# Minibinder design against a methyltransferase FkbM domain-containing protein

The target was a methyltransferase FkbM domain-containing protein from the Microgenomates group.

Target sequence: MIYSALKYYLISSPKILFDMEFYKIPFLIINKPQVINIRGGFKFYINNLIDVWTLKEIILDRQYEKLFRVDGGEVIDIGAGLGDFSILASKKAEKVLAFECDKKRFMLMNKNLQANHISKVSGFMEKVSSLDELFKKYKVRNCDFLKIDCEGAEYKIFQSASRNTLSKIKKIAFEIHIFKKNDYEKYLELKRKLKRNNFLLKEIANPVHTNLCYLFAQRSAFFEN

Starting binder sequence: MKKRTLKSKDFTIEVDEDGFIFVEYNDSDSILSFRADPDEVEDLDDDELLELVREKIKEIKGR

Predicted structure:
């Protein structure tokens, strides 16, 4: 763990130096939020150092898109945070629904949507506890890409998901959180449920934290015709 | 442009100084937000702003 984290931060340093305005990072101690420019024409308000690493992972490394990418269509971003994935996705998506229940993060996301002139993202300050309820409330007929980062709530959200709702989703990218002993059993059940609902799965290890991973689920091509 | 608030039967609409729109549903804690063109929104009366928001909600539901 410590060696993996150190290696990851050392490998990440060149991207922060060359692709982000690294000289603004120390000013986070004095003034918040700071506005940074990132290679590719993105501008982000950030509140802390965690936001810097989040932007490096999502915008520069494209961690939610390692196996497959947003390629048009409709995107749902659950746990949108500072809006980084939603903003990136909006470059290809036809529309993005972004859900963030924390008021401070939601307001930061809106500043970032504005700073990047994003018109394809609709933001929602609400807690998502059920995919079926979400899809019914917003009359979602198709979801081409679902991103989920709910810091442990992912198991409950998918435990309650019906086959009908899951059939509407083509691609899912998770950040999986295994904080407690029984979370591993919940994770195994999540994977079994996705497989029963015709998703092919791939895990990718988190480069820093052994209790986190990225899970990618893609509906089989044989079932999409 | 100046901040603007419009209260209606179903929701309260706030437009911030930069034209960003917040829609608070009157019977829920949910807030919808989206970017609108500041030049377009600045010239809208109350009924037109309400219609713009209603059309956005329809768009979100997919067609």
């Amino acid at each position: 763990m410590i060696y993996s984290a150190l290696k990851y931060y050392l490998i990440s340093s060149p991207k922060i130096l060359f692709d982000m305005e690294f000289y603004k990072i120390p000013f986070l101690i004095i003034n918040k939020p700071q506005v940074i420019n990132i290679r590719g024409g993105f501008k982000f308000y950030i509140n802390n150092l965690i936001d810097v690493w989040t932007l490096k992972e999502i915008i520069l490394d494209r961690q939610y898109e390692k196996l497959f990418r947003v390629d048009g269509g409709e995107v749902i971003d659950i746990g949108a945070g500072l809006g980084d994935f939603s903003i990136l996705a909006s470059k290809k998506a036809e529309k993005v629904l972004a859900f963030e229940c924390d008021k401070k993060r939601f307001m930061l996301m809106n500043k970032n949507l504005q700073a990047n002139h994003i018109s394809k993202v609709s933001g929602f300050m609400e807690k998502v506890s059920s995919l079926d309820e979400l899809f019914k409330k917003y009359k979602v007929r198709n979801c081409d890409f679902l991103k989920i980062d709910c810091e442990g709530a992912e198991y409950k959200i998918f435990q309650s998901a019906s086959r009908n709702t899951l059939s509407k989703i083509k691609k899912i990218a998770f950040e999986i959180h295994i904080f407690k002993k029984n979370d591993y059993e919940k994770y195994l059940e999540l994977k079994r449920k996705l497989k029963r609902n015709n998703f092919l799965l791939k895990e990718i290890a988190n480069p820093v934290h052994t209790n986190l991973c990225y899970l990618f689920a893609q509906r089989s091509a044989f079932f999409e015709n | 442009m100046k901040k603007r608030t419009l209260k209606s039967k179903d929701f309260t609409i706030e437009v911030d100084e930069d034209g960003f729109i917040f829609v608070e549903y009157n019977d829920s804690d949910s807030i919808l937000s989206f970017r609108a063109d500041p030049d377009e929104v600045e010239d809208l009366d109350d009924d037109e702003l309400l219609e713009l928001v209603r059309e956005k909600i329809k768009e979100i539901k997919g067609r």

All structures and binding effects here were computed rather than measured, and they may be mistaken.

## 1. Lys61Met

Lys61, in the binder's second helix, only grazed the target's Tyr138 and Lys139. Swapping it for methionine was predicted to boost binding, and this variant became the parent sequence. Met61 settled against both residues, probably because an uncharged, flexible chain suits an aromatic ring and avoids repelling a nearby lysine.

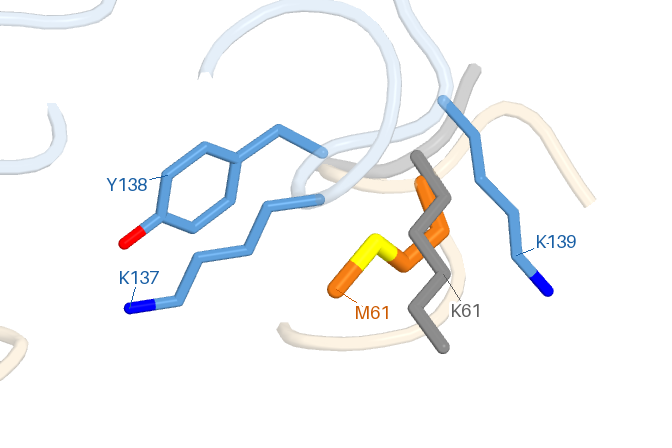
Lys61Met beside the target's Lys137, Tyr138 and Lys139, with the old side chain in gray, the new one in orange and target residues in blue. In every panel, a dashed line is a polar contact in that particular model; some don't hold up in repeat predictions, and the text doesn't count them.

## 2. Phe34Asp/Arg35Leu/Arg63Lys

On the binder's fourth strand, Phe34 brushed the target's Val121, while Arg35 hydrogen-bonded to Gln114 and lay against His117 and Ile118. The terminal Arg63 sat near the target's like-charged Lys139. Predicted binding was far weaker, and the swaps were dropped. The variant had no reliable placement on the target. Putting a charge in place of Phe34 may have disturbed the binder's core, but that swap was not tested alone.

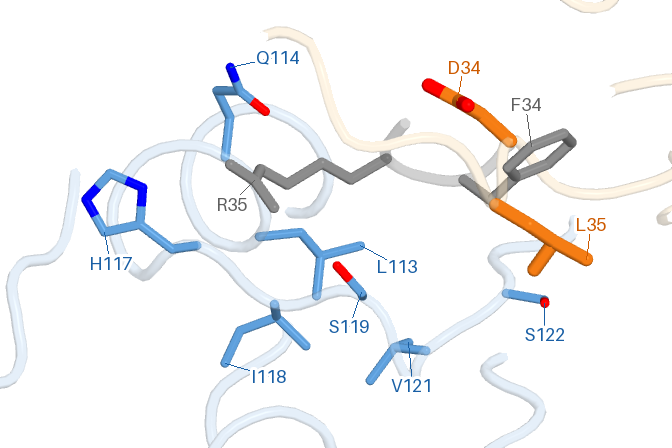
Arg35Leu and Phe34Asp, overlaid on the earlier pose, with target residues including Gln114, His117, Ile118 and Val121.

## 3. Asp29Glu/Arg35Ile/Ile60Phe/Arg63Asp

The binder's loop residue Asp29 skimmed the target's Met125, and Arg35 and Arg63 had the contacts just described. Ile60, in the second helix, rested on the target's Ser122 and Phe124 and made a backbone hydrogen bond to Lys95. This variant scored far below the parent sequence and was discarded. Its binding mode was uncertain, leaving no contacts to explain the loss.

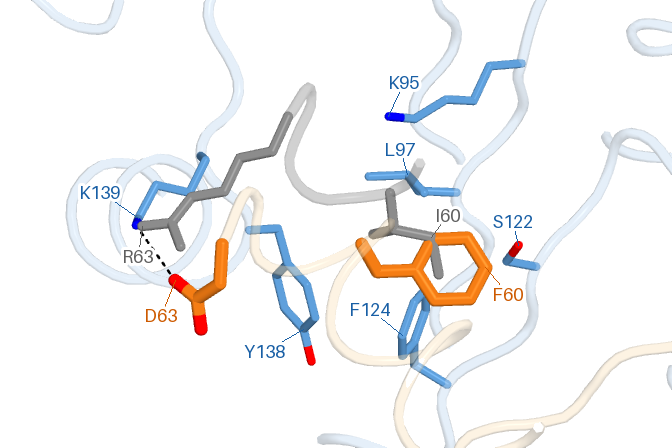
Ile60Phe and Arg63Asp with target residues including Lys95, Ser122, Phe124 and Lys139.

## 4. Ile31Phe/Lys56Asn/Glu59Pro

Ile31, on the fourth strand, lay against the target's Phe106 and Met125 and paired with the Met125 backbone. In the second helix, Lys56 lightly touched the target's Ser119 and Ser122, and Glu59 made a backbone hydrogen bond to Lys95. The swaps were predicted to diminish binding greatly and were not kept. No dependable pose emerged. Proline may have distorted the helix, or the rigid ring at position 31 may have crowded the strand pairing.

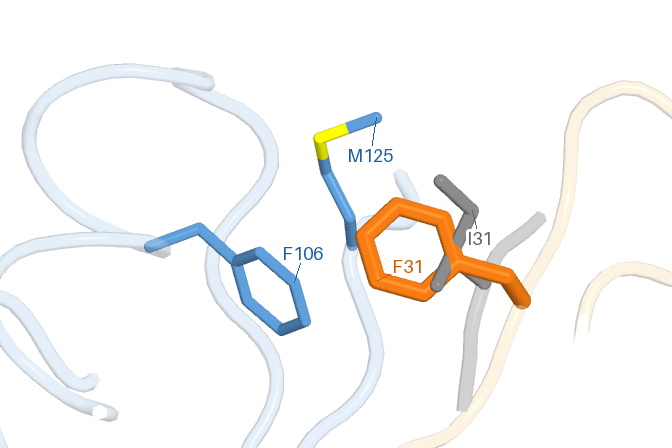
Ile31Phe, overlaid on the earlier pose, with the target's Phe106 and Met125.

## 5. Ile31Met

This step changed only Ile31, the binder residue beside the target's Phe106 and Met125. Predicted binding was essentially unchanged, so the parent sequence stayed. Met31 kept both contacts and the backbone bond, suggesting that a flexible hydrophobic chain could do the same job. Elsewhere, the binder's Arg35 reached the target's Ser119, while Asp18 let go of Gln114 and Ser33 of Phe106.

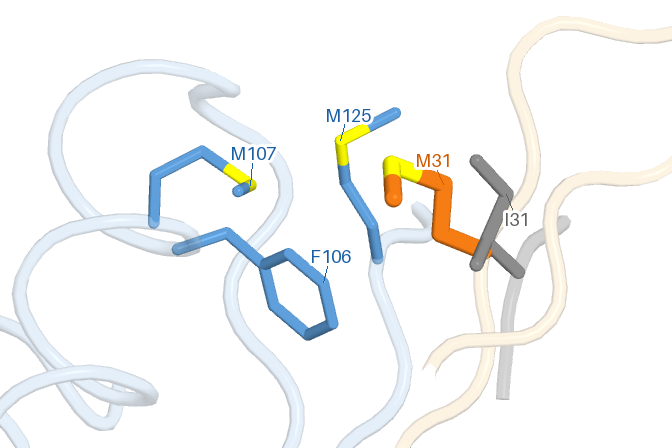
Ile31Met with the target's Phe106, Met107 and Met125.

## 6. Asp18Glu/Phe20Met/Arg35Leu/Ile60Leu

The binder's loop residue Asp18 touched the target's Gln114 and made a backbone hydrogen bond to it. Phe20, on the third strand, covered the target's Asn110, Leu113 and Gln114. Arg35 met Gln114, His117 and Ile118, and Ile60 met Ser122, Phe124 and Lys95. Predicted binding was much stronger, making this the new parent sequence.

The new side chains kept the same packing partners, although the hydrogen bonds from positions 18, 35 and 60 disappeared. The binder's Lys56 gained one to the target's Ser122. Leucine may suit the patch around the target's Ile118 better than a charged arginine, but no single swap could be credited. The presence of Arg35Leu here also suggested that it had not caused the loss in step 2 by itself.

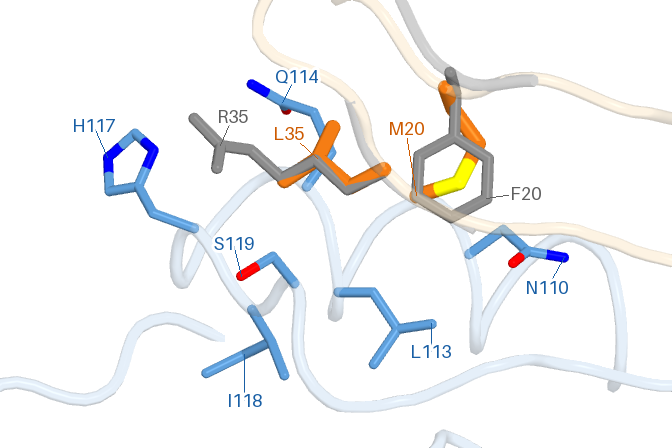
Arg35Leu and Phe20Met with the target's Asn110, Leu113, Gln114, His117, Ile118 and Ser119.

## 7. Glu59Asp/Met61Ile/Gly62Asp

Near the binder's C-terminus, Glu59 grazed the target's Lys95, Met61 leaned on Tyr138, and Gly62 was just within reach of Lys139. The variant scored about level with the parent sequence and was not adopted. Ile61 stayed on Tyr138, and Asp59 and Asp62 formed salt bridges with Lys95 and Lys139, respectively. The binder's Arg63 bonded to the target's Glu74 and the Tyr138 backbone but came near the like-charged Lys95. Such pairs may add little where water competes for the charges.

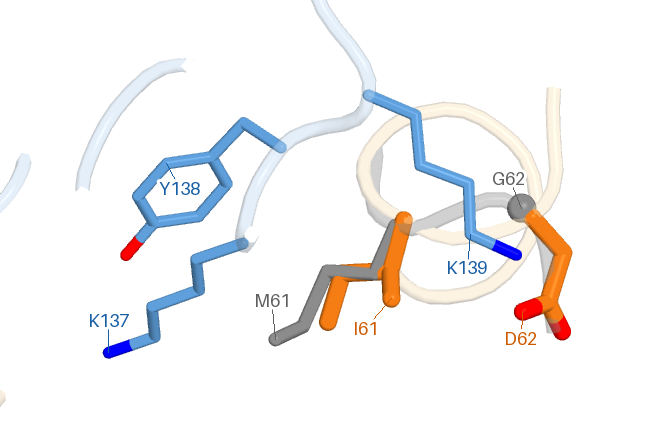
Met61Ile and Gly62Asp with the target's Lys137, Tyr138 and Lys139.

## 8. Ile31Val/Leu32Phe/Leu35Phe

All three positions lay on the fourth strand, where Ile31 met the target's Phe106 and Met125, Leu32 met Phe124, and Leu35 met Gln114, His117 and Ile118. The result was far inferior by the score and was rejected. Each new residue kept its partners. The binder's Ser33 lost the target's Phe106, but that had happened without penalty in step 5. The contacts did not explain the drop, though the added rings may have fitted poorly.

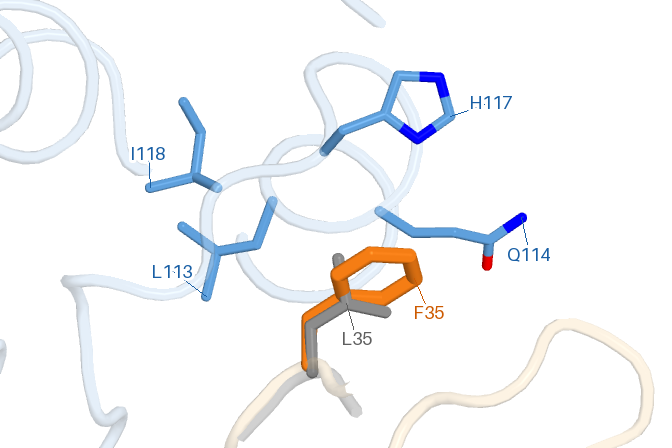
Leu35Phe with the target's Leu113, Gln114, His117 and Ile118.

## 9. Glu18Asp/Met20Phe/Phe22Ile/Ile31Met

Glu18 touched the target's Gln114, and Met20 covered Asn110, Leu113 and Gln114. Phe22, on the third strand, spanned the target's Phe106, Met107 and Asn110, while Ile31 met Phe106 and Met125. Predicted binding stayed about the same, and the parent sequence was retained.

Phe20 and Met31 preserved their contacts, but Ile22 reached only Asn110 and Asp18 merely brushed His117. The binder's Asp16 gained a hydrogen bond to the target's Gln114, Leu35 traded Gln114 for Ser119, and Ser33 and Lys56 lost their links to Phe106 and Ser122. With positions 18 and 20 back at their starting residues, the level result hinted that positions 35 and 60 had mattered more in step 6.

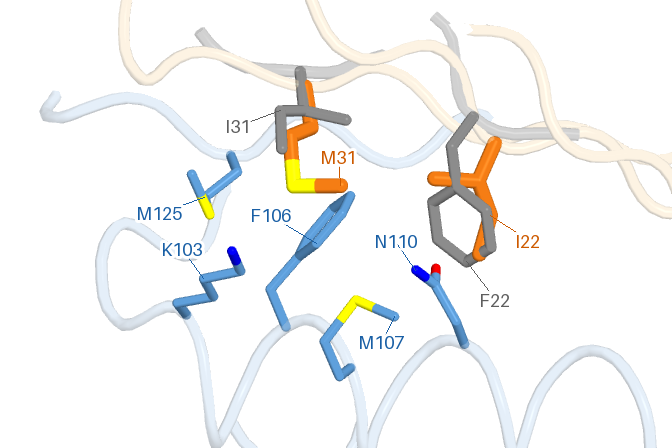
Ile31Met and Phe22Ile with the target's Lys103, Phe106, Met107, Asn110 and Met125.

## 10. Leu6Ile/Glu18Asp/Ile31Met

Leu6, on the binder's first strand, had no lasting contact with the target. Glu18 lay by the target's Gln114, and Ile31 by Phe106 and Met125. The swaps left predicted binding about where it was and were not carried forward. All three positions behaved as before, as might be expected of conservative changes. The bond from the binder's Lys56 to the target's Ser122 vanished again, so it was probably dispensable.

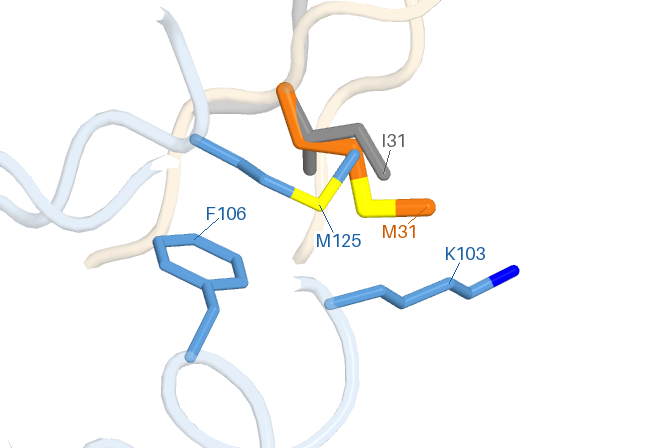
Ile31Met with the target's Lys103, Phe106 and Met125.

## 11. Phe22Leu/Ile31Val/Leu32Met/Lys56Phe

Phe22 spanned the target's Phe106, Met107 and Asn110, Ile31 met Phe106 and Met125, Leu32 met Phe124, and Lys56 hydrogen-bonded to Ser122. Predicted binding was reduced, and the variant was set aside. Leu22 reached only Met107, while Val31 and Met32 kept their partners. Phe56 lay against the target's Ser122, which the binder's Leu60 no longer touched, and Asp16 bonded to Gln114. Shrinking positions 22 and 31 together may have left the target's Phe106 too loosely covered.

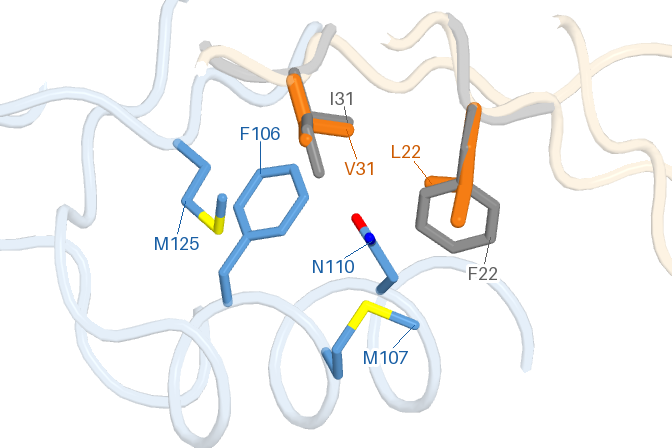
Ile31Val and Phe22Leu with the target's Phe106, Met107, Asn110 and Met125.

## 12. Phe22Leu/Leu32Thr/Leu60Tyr/Met61Phe

Phe22 again started on the target's Phe106, Met107 and Asn110. Leu32 and Leu60 shared the target's Phe124, with Leu60 also on Ser122, and Met61 rested on Tyr138. This combination scored below the parent sequence and was dropped.

Leu22 retained only Met107, Thr32 stayed on Phe124, Tyr60 added a hydrogen bond to Ser122, and Phe61 touched Lys137 as well as Tyr138. The binder's Met20 lost the target's Gln114, and Lys56 lost Ser122. A small polar threonine and a bulky tyrosine may have fitted around Phe124 less well than the leucines, though neither was isolated.

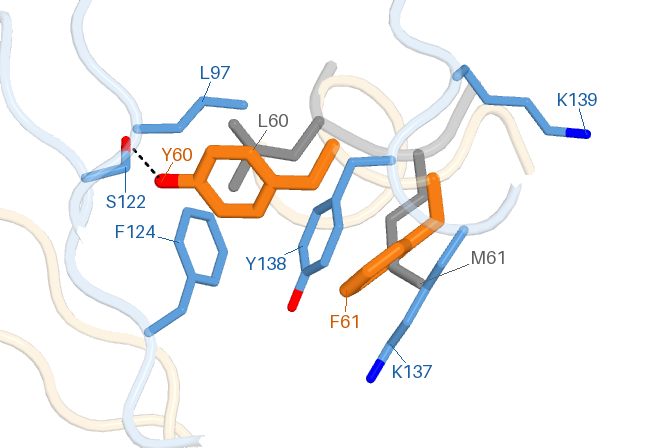
Leu60Tyr and Met61Phe with target residues including Ser122, Phe124, Lys137 and Tyr138.

## 13. Glu18Lys

This swap reversed the charge of the binder loop residue that touched the target's Gln114. Predicted binding was effectively unchanged, and Glu18 was kept. Lys18 made the same contact, suggesting that the neutral glutamine had little preference for either charge.

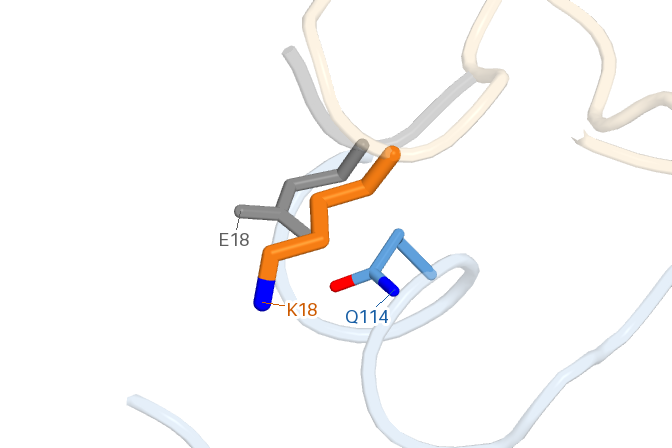
Glu18Lys with the target's Gln114.

## 14. Phe22Ile/Ile31Met/Phe34Trp

Phe22 covered the target's Phe106, Met107 and Asn110, Ile31 met Phe106 and Met125, and Phe34 only grazed Val121. Predicted binding was improved, and the variant became the parent sequence.

Ile22 touched only Met107, but Met31 extended to the target's Lys103 and Met107 while keeping its earlier contacts, perhaps using space vacated by the ring. Trp34 still just skimmed Val121, and the binder's Lys56 lost its bond to Ser122. The swaps at 22 and 31 had brought no gain in step 9, so Trp34 may have helped from within the binder. Positions 18 and 20 also differed there, leaving the cause open.

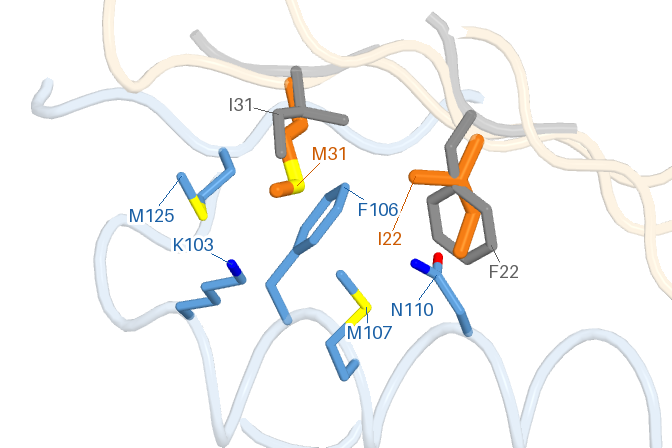
Ile31Met and Phe22Ile with the target's Lys103, Phe106, Met107, Asn110 and Met125.

## 15. Met20Glu/Leu32Ile/Arg63Phe

Met20 lay across the target's Asn110, Leu113 and Gln114, Leu32 touched Phe124, and Arg63 had no persistent partner. These swaps were predicted to diminish binding sharply and were discarded. The binder moved to another site, where Glu20 formed a salt bridge with the target's Lys195, Ile32 touched Lys202, and Phe63 remained free. A charge against the target's Leu113 plausibly disfavored the original site, although the other swaps may have contributed.

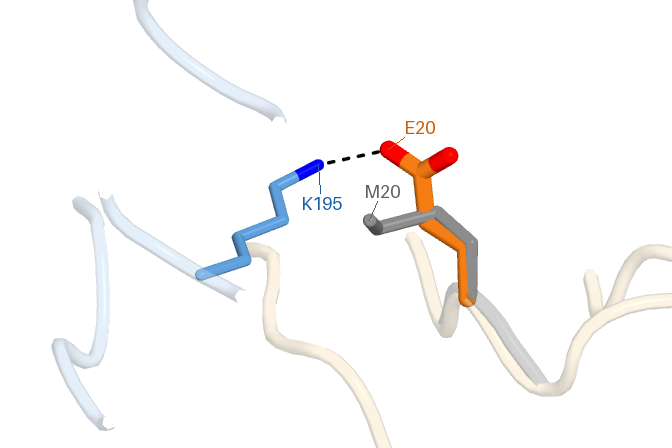
Met20Glu with the target's Lys195, the old binder overlaid on the new pose.

## 16. Glu18Met

This step made the binder residue beside the target's Gln114 nonpolar. The variant scored on a par with the parent sequence, which was retained. Met18 still touched Gln114, consistent with a peripheral position where side-chain chemistry mattered little.

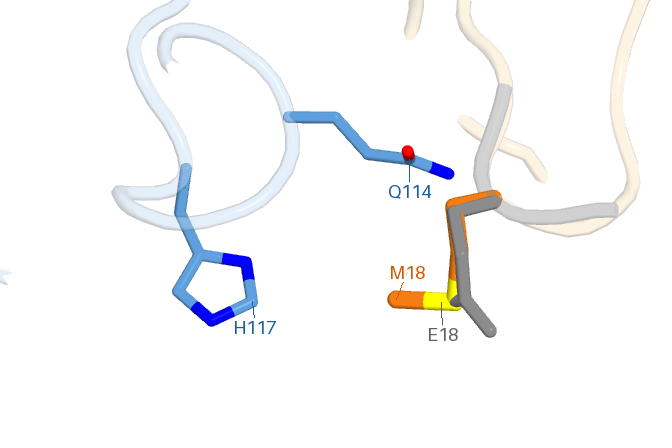
Glu18Met with the target's Gln114 and His117.

## The resulting design and the target's preferences

The best design came from step 14 and carried Asp18Glu/Phe20Met/Phe22Ile/Ile31Met/Phe34Trp/Arg35Leu/Ile60Leu/Lys61Met. It scored far above the starting binder, and its modelled interface was confident.

Final binder sequence: MKKRTLKSKDFTIEVDEEGMIIVEYNDSDSMLSWLADPDEVEDLDDDELLELVREKIKELMGR

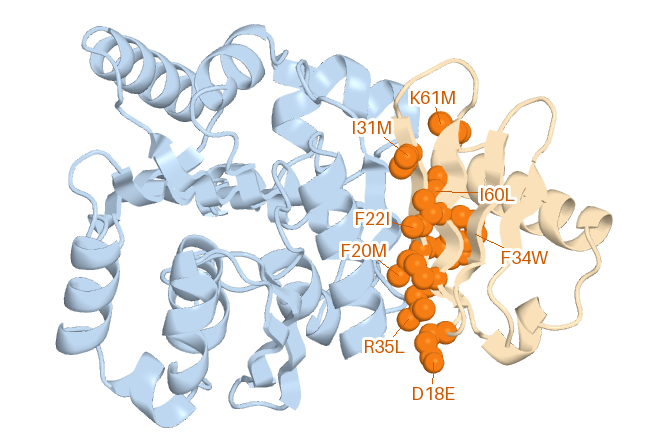
The final complex, with the target in pale blue, the binder in pale orange and side chains that differ from the start as orange spheres.

The predictions favored a binder strand paired with the target's own, through backbone bonds from Met31 to Met125 and from Ser33 to Gly123. Ser33 also hydrogen-bonded to the target's Asn110. Around this pairing, they favored mostly aliphatic side chains. On the target's helical side, these were Met31 and Ile22 over the Phe106 and Met107 patch, Met20 (or phenylalanine) at Leu113, and Leu35 at Gln114, His117 and Ile118. Elsewhere, Leu32 and Leu60 covered the target's Phe124, and Met61 lay against Lys137 and Tyr138. Lys61Met was the only swap to improve predicted binding when made alone.

Binder position 34 was best left aromatic despite its marginal target contact. Position 18 accepted acidic, basic and nonpolar residues, and extra salt bridges near the C-terminus brought no predicted gain. Variants scored lower when they included an acid at 20 or 34, leucine at 22, valine at 31, proline at 59, a replacement for Leu32, or an aromatic ring at 31, 35 or 60. All of those swaps came in combinations, so the predictions argued for caution with each without establishing its individual cost.